# Fitting a nanobody to an Acinetobacter CdiI domain

The surface this nanobody covers is built mostly from beta strands, with a little helix and loop alongside. It mixes oily isoleucine and leucine side chains with aromatic rings and charged groups. It belongs to a CdiI immunity protein domain-containing protein from Acinetobacter, and the sequence here may be a single domain of that protein.

Target sequence: MGIAIIIYNKQDDIKSFYLGSFSAFFSQINGAKLENMPVFRDLIDNSNNENDFFIENIDLIKFIDEITQLLESYDSIYLSENLRLSLQDFLLFVNGKILDEYKLLIS

Starting nanobody: QVQLQESGGGLVQAGGSLRLSCAASGSDIGYNIVTWYRQAPGKQREWVATMLKSGYKLYASSVEGRFTLSRDNAKNTVYLQMNSLKPEDTAVYYCNLQEGNDEYWGQGTQVTVSS

Computed backbone of the complex, before any changes:
């Protein structure tokens, strides 16, 4: 079962970014030591429910900051190339957007 | 190979209803993200509605309250029920299926709403 970032503005825009299979994603994230990353920690805390995994109303600004820190840290070695590319593509998509207009969920 | 077949388009008067279908083969819609887009002549393709793997449904504000997504996993089909249609809903409607990093598109079905 796969997991993705879904980001949308109800007026005109939706995009999804594939993060890999549920098990592969969480094995990579659990391998990284995610200090002071409350959004990632919340994802991990909810990872016991693979078939119904659904986290909405994610703080977009915090998540962008956490992804940026992760990609720049030594812990990025735990991320596959595909996951790094997807997270980078997400950061490129949000760059220059009026973030207050967007909602974010992960499912 | 994954294929999507849209159907259910046609000509309808304003205020009428249509039900679009997106039937998939080669992939299970119950494990993938299915999105409806539409494109009117001379305009950019615009998002309409998205069915998530969980069954959670997202709608663009222009259609919320009038359009409803549903799916039938046994028939491997996603439906878009379009009520209270307006001339502004006139477009070719496209079904998109995202399976991991891969996207698949149908050929589209024309919806024409006359006043």
């Amino acid at each position: 079962m796969g997991i993705a970032i879904i980001i949308y503005n109800k007026q005109d825009d939706i995009k999804s970014f594939y993060l890999g299979s549920f098990s592969a994603f969480f094995s990579q994230i659990n391998g990284a030591k995610l200090e002071n990353m409350p959004v990632f920690r919340d994802l991990i805390d909810n990872s016991n429910n693979e078939n119904d995994f659904f986290i909405e109303n994610i703080d977009l600004i915090k998540f962008i900051d956490e992804i940026t820190q992760l990609l720049e840290s030594y812990d990025s070695i735990y991320l596959s190339e595909n996951l790094r590319l997807s997270l980078q593509d997400f950061l490129l998509f949000v760059n220059g957007k009026i973030l207050d207009e967007y909602k974010l969920l992960i499912s | 190979q994954v294929q999507l077949q849209e159907s259910g388009g046609g000509l309808v008067q304003a205020g009428g209803s249509l039900r679009l279908s997106c039937a998939a083969s080669g992939s299970d819609i119950g494990y993938n993200i299915v999105t409806w887009y539409r494109q009117a002549p001379g305009k950019q393709r615009e998002w309409v509605a998205t069915m998530l793997k969980s069954g959670y449904k997202l709608y663009a504000s222009s259609v919320e309250g009038r359009f409803t997504l549903s799916r039938d996993n046994a028939k491997n089909t996603v439906y878009l029920q379009m009520n209270s249609l307006k001339p502004e809903d006139t477009a070719v409607y496209y079904c998109n299926l995202q399976e991991g990093n891969d996207e698949y598109w149908g050929q589209g079905t024309q919806v024409t709403v006359s006043s």

All structures and outcomes described here are computed predictions, and none comes from an experiment. Residues are numbered sequentially along each chain, without an antibody numbering scheme. Each variant makes one replacement in the working design, the best design so far. CDR1, CDR2 and CDR3 are the nanobody's variable loops.

## CDR2 and CDR3 against the strands

Problem: What happens when Y56F removes the hydroxyl from the binder's Tyr56, in CDR2?

Solution: The replacement is predicted to impair binding severely, so Tyr56 stays. Tyrosine rests against the target's Phe54 and Leu105 and forms a hydrogen bond with its Glu56. Phenylalanine keeps the ring but cannot make that bond, and the variant has no reliably modelled position on the target. The hydroxyl may help hold the loop in place.

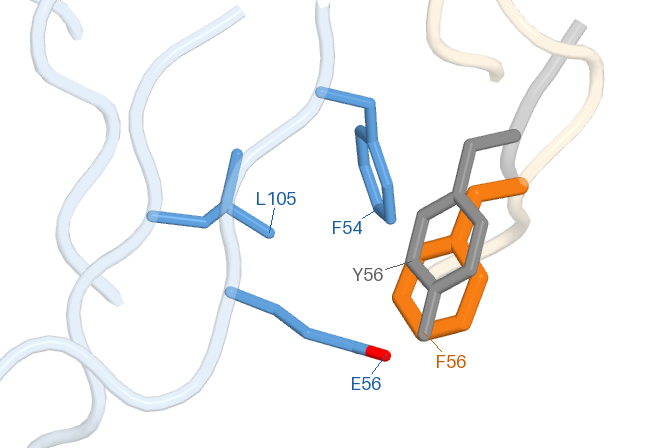
Y56F is shown with the old side chain in gray, the new one in orange, and the target's Phe54, Glu56 and Leu105 in blue. Dashes in these pictures mark polar contacts in a single prediction; the text follows the consensus of the predictions, so the two can differ.

Problem: How does Q98E, which turns an amide in the binder's CDR3 into an acid, fare?

Solution: It ranks lower and is dropped. Gln98 forms a hydrogen bond with the target's Ser16, whereas the glutamate variant cannot be placed with confidence. Glutamate has a similar shape, but its side chain is charged and normally cannot donate a hydrogen bond. Either difference could be responsible.

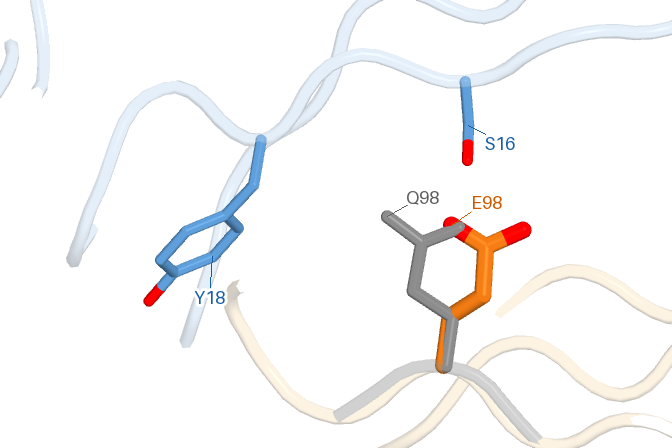
Q98E is laid onto the earlier design's pose, with the target's Ser16 and Tyr18.

## The margins of the interface

Problem: What does Y59M do by exchanging a ring in the binder's CDR2 for a flexible chain?

Solution: This variant underperforms in silico, and Tyr59 remains. The tyrosine only grazes the target's Lys10, yet with methionine the arrangement of the complex becomes uncertain. So faint a contact explains little, and the ring may instead support the nanobody's own structure.

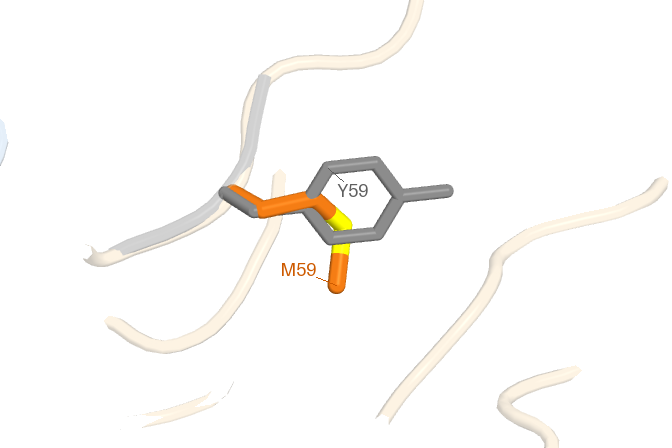
Y59M is overlaid on the earlier design's pose, with no target residue near enough to draw.

Problem: In the binder's CDR1, D28V replaces a charged aspartate with a small, branched valine. What follows?

Solution: D28V is predicted to improve binding and joins the working design. Neither residue makes steady contact with the target, so the contacts do not explain the gain. An indirect effect on loop shape or overall charge is possible.

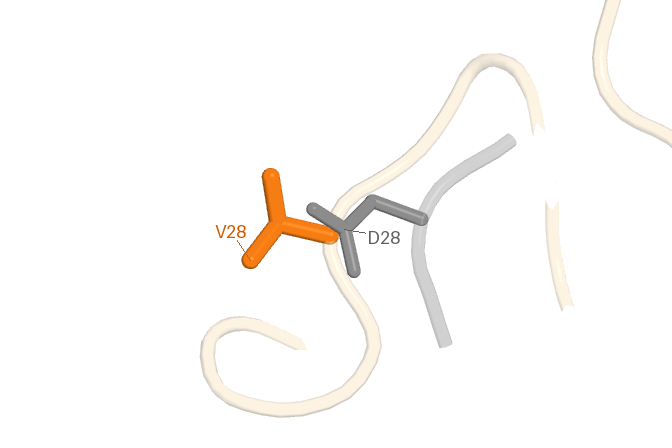
D28V is shown with no target residue within drawing range.

## The hydrophobic patch beneath CDR2

Problem: What is the effect of L58P, which puts proline into the binder's CDR2?

Solution: The variant ranks far lower than the working design and is discarded. Leu58 lies against the target's Tyr8, a natural pairing of an oily side chain with an aromatic ring. With proline, no dependable binding arrangement emerges. Losing leucine's fit is a likely cause, and proline's restricted backbone may add to the cost.

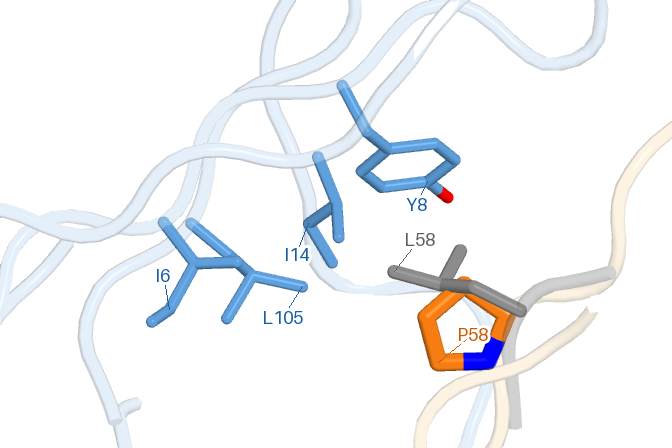
L58P appears with the target's Ile6, Tyr8, Ile14 and Leu105.

Problem: How does the binder respond to L52K, which adds a positive charge to CDR2?

Solution: Predicted binding is greatly impaired, so Leu52 is kept. Leucine nestles against the target's Ile6 and Leu105, both nonpolar strand residues, while the lysine variant's placement is unresolved. Lysine probably fits this spot poorly, and burying its charge among hydrocarbons would be expensive.

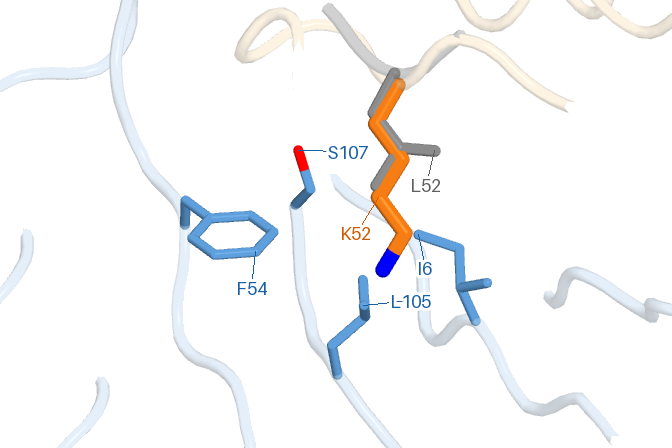
L52K is superimposed on the earlier design's pose, with the target's Ile6, Phe54, Leu105 and Ser107.

Problem: What if L58G puts glycine at the binder's position 58?

Solution: It underperforms by a wide margin in silico and is set aside. Glycine has no side chain to take over leucine's contact with the target's Tyr8, and the complex is not modelled with confidence. Since flexible glycine and rigid proline both do poorly, the missing leucine is the simplest shared explanation.

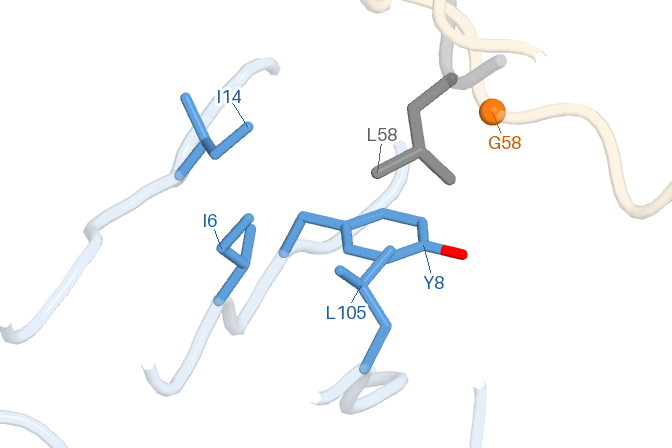
L58G is drawn alongside the target's Ile6, Tyr8, Ile14 and Leu105.

## CDR3, where strand meets helix

Problem: N101Y swaps a small polar amide in the binder's CDR3 for a large aromatic side chain. How does it compare?

Solution: The variant ranks higher, and the working design now carries D28V and N101Y. Asn101 touches the target's Tyr18. Tyrosine keeps that contact and also reaches the target's Asn82, in a helix. Its broader, less polar surface plausibly makes a better partner for the Tyr18 ring.

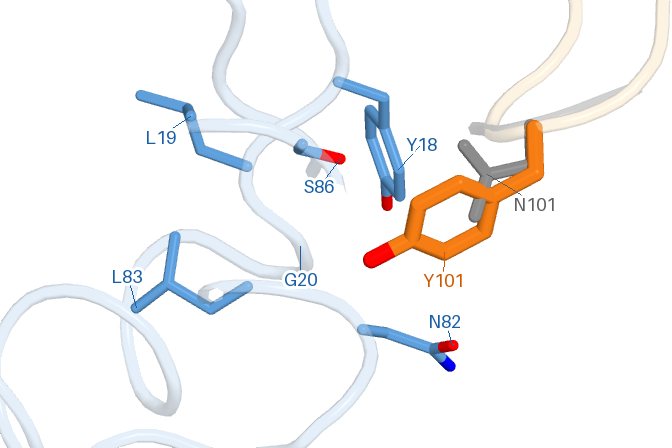
N101Y is shown among the target's Tyr18, Leu19, Gly20, Asn82, Leu83 and Ser86.

Problem: What changes when Y101P puts proline at that same binder position?

Solution: The two rank about level, and Tyr101 stays. Proline still leans on the target's Tyr18 but no longer reaches Asn82, which suggests that the helix contact is dispensable. A ring with nonpolar surface against Tyr18 may be what counts, although proline could also compensate by stiffening the loop.

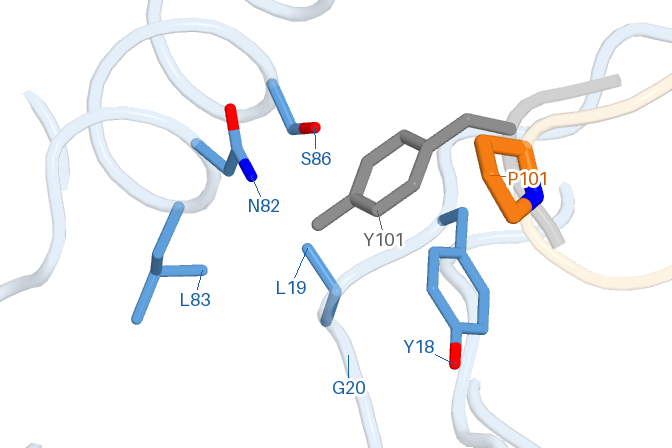
Y101P appears with the target's Tyr18, Leu19, Gly20, Asn82, Leu83 and Ser86.

## Along CDR2

Problem: How does Y59I, placing a branched hydrocarbon at the binder's position 59, perform?

Solution: It is predicted to impair binding and is not adopted. Isoleucine brushes the target's Lys10 just as tyrosine does, so the contacts leave the drop unexplained. Taken with the methionine variant, it suggests that being hydrophobic is not enough here.

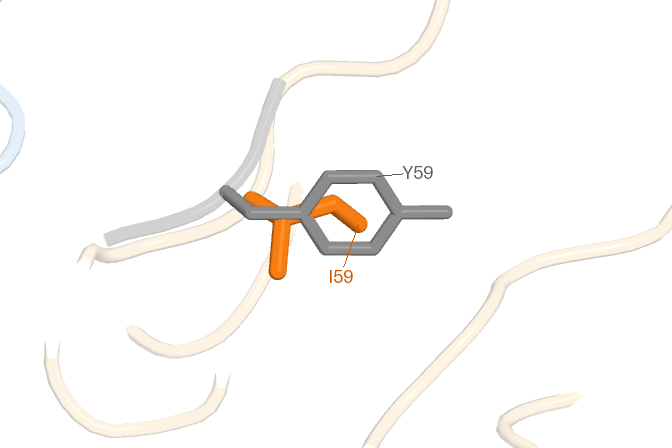
Y59I is pictured with no target residue close enough to include.

Problem: L52M exchanges one nonpolar side chain in the binder for another of similar size. What is the result?

Solution: The variant ranks far lower, leaving Leu52 in place. Methionine meets the same target residues, Ile6 and Leu105, so no lost partner accounts for the fall. Both methionine and lysine are unbranched and flexible, which hints that this site prefers leucine's compact, branched shape.

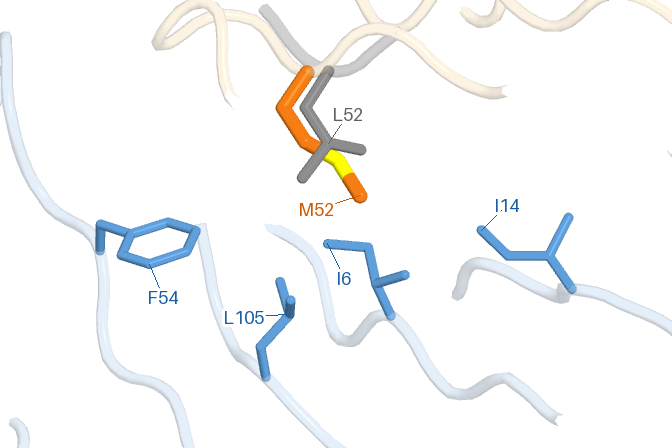
L52M is shown with the target's Ile6, Ile14, Phe54 and Leu105.

Problem: What comes of L58S, which gives the binder a small polar serine?

Solution: A large loss of binding is predicted, and the working design is unchanged. Where leucine sits against the target's Tyr8, the serine variant yields no trustworthy picture of the interface. Like glycine and proline, serine probably lacks the nonpolar reach to cover that ring.

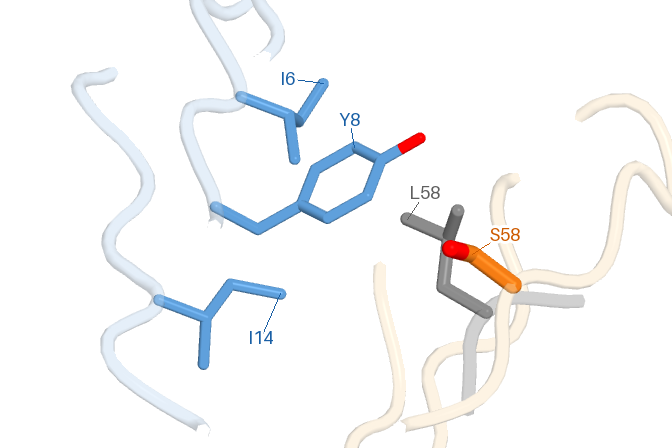
L58S is drawn with the target's Ile6, Tyr8 and Ile14.

Problem: Where does Y56I, trading the binder's tyrosine for isoleucine, land?

Solution: It heavily underperforms the working design in silico and is rejected. In the working design, Tyr56 contacts the target's Phe54 and forms a hydrogen bond with its Glu56. Isoleucine retains the Phe54 contact but loses the bond. Giving up both the hydroxyl and the flat ring probably explains the size of the penalty.

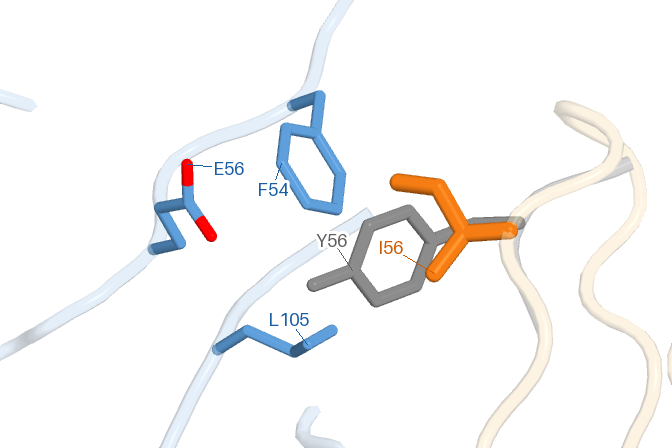
Y56I appears beside the target's Phe54, Glu56 and Leu105.

Problem: What does Y56F do now that the binder carries Val28 and Tyr101?

Solution: It ranks lower, though less steeply than in the starting design, and Tyr56 is retained. Phenylalanine keeps the contact with the target's Phe54 and also touches Leu105, but the hydrogen bond to the target's Glu56 is gone. Every replacement tried here removes the hydroxyl and loses ground, suggesting that nonpolar contact cannot make up for that bond.

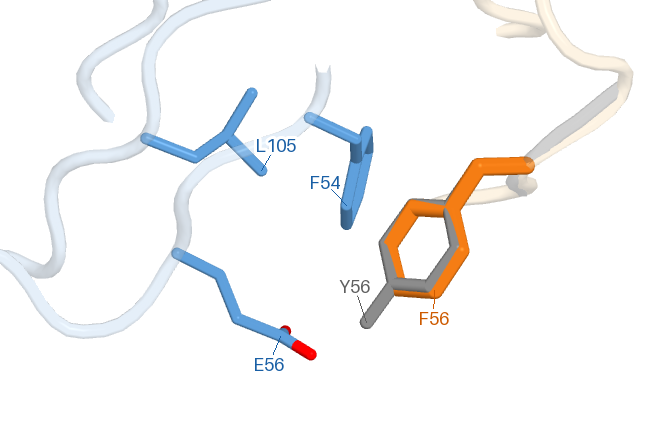
Y56F is pictured with the target's Phe54, Glu56 and Leu105.

Problem: How does the same chemical change play out at the binder's position 59, as Y59F?

Solution: Predicted binding is essentially unchanged, and the working design keeps Tyr59. Both rings make only glancing contact with the target's Lys10. Because phenylalanine is tolerated while methionine and isoleucine rank lower, the aromatic ring seems to be the useful part, perhaps for bracing the nanobody itself.

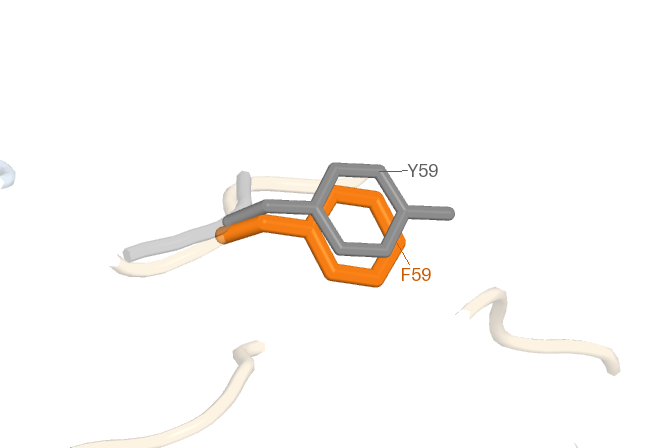
Y59F is shown without target residues, as none is near enough to draw.

Problem: What happens when L58W gives the binder a large aromatic tryptophan?

Solution: This variant ranks far lower, so Leu58 stays. Leucine's contact with the target's Tyr8 gives way to a complex of uncertain geometry. Tryptophan offers plenty of nonpolar surface but may be too bulky. With smaller residues also doing poorly, the position appears to need a close match in size and shape.

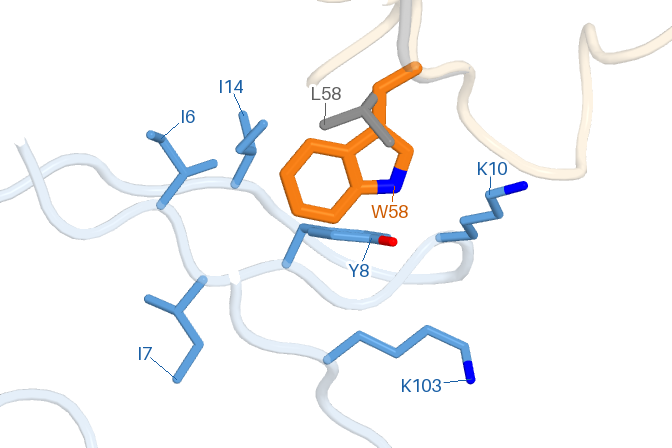
L58W is laid onto the earlier design's pose, with the target's Ile6, Ile7, Tyr8, Lys10, Ile14 and Lys103.

## The whole interface

The best design overall combines D28V and N101Y. It ranks far higher than the starting nanobody, and its interface is predicted with moderate confidence.

Final sequence: QVQLQESGGGLVQAGGSLRLSCAASGSVIGYNIVTWYRQAPGKQREWVATMLKSGYKLYASSVEGRFTLSRDNAKNTVYLQMNSLKPEDTAVYYCNLQEGYDEYWGQGTQVTVSS

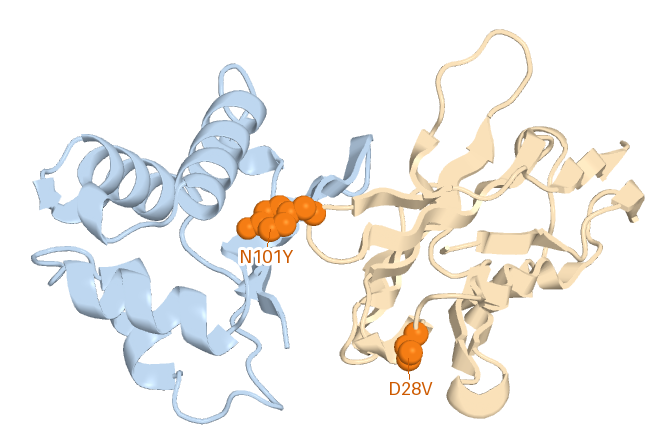
The final complex shows the target in pale blue and the binder in pale orange, with the side chains changed by D28V and N101Y as orange spheres.

The predictions favor a binder that covers the target's strands with closely fitting nonpolar side chains. In CDR2, that means leucine at 52 against the target's Ile6 and Leu105, leucine at 58 against its Tyr8, and tyrosine at 56, offering a ring to its Phe54 and a hydroxyl to its Glu56. In CDR3, tyrosine or proline at 101 suits the target's Tyr18. At the margins, the predictions favor an aromatic ring at binder position 59 and valine over aspartate at 28.

Other modelled contacts persist from start to finish, though no variant tests them. The binder's Trp47 lies against the target's Tyr8, Lys10 and Ile14, and the binder's Thr50 also meets Ile14. The binder's Lys53 and Ser61 form hydrogen bonds with the target backbone at Gly2 and Lys10 respectively, and the binder's Glu64 makes a salt bridge with that lysine.

On the binder, the predictions argue against lysine or even methionine at 52, losing the hydroxyl at 56, shrinking or enlarging Leu58, removing the ring at 59, and turning Gln98 into an acid.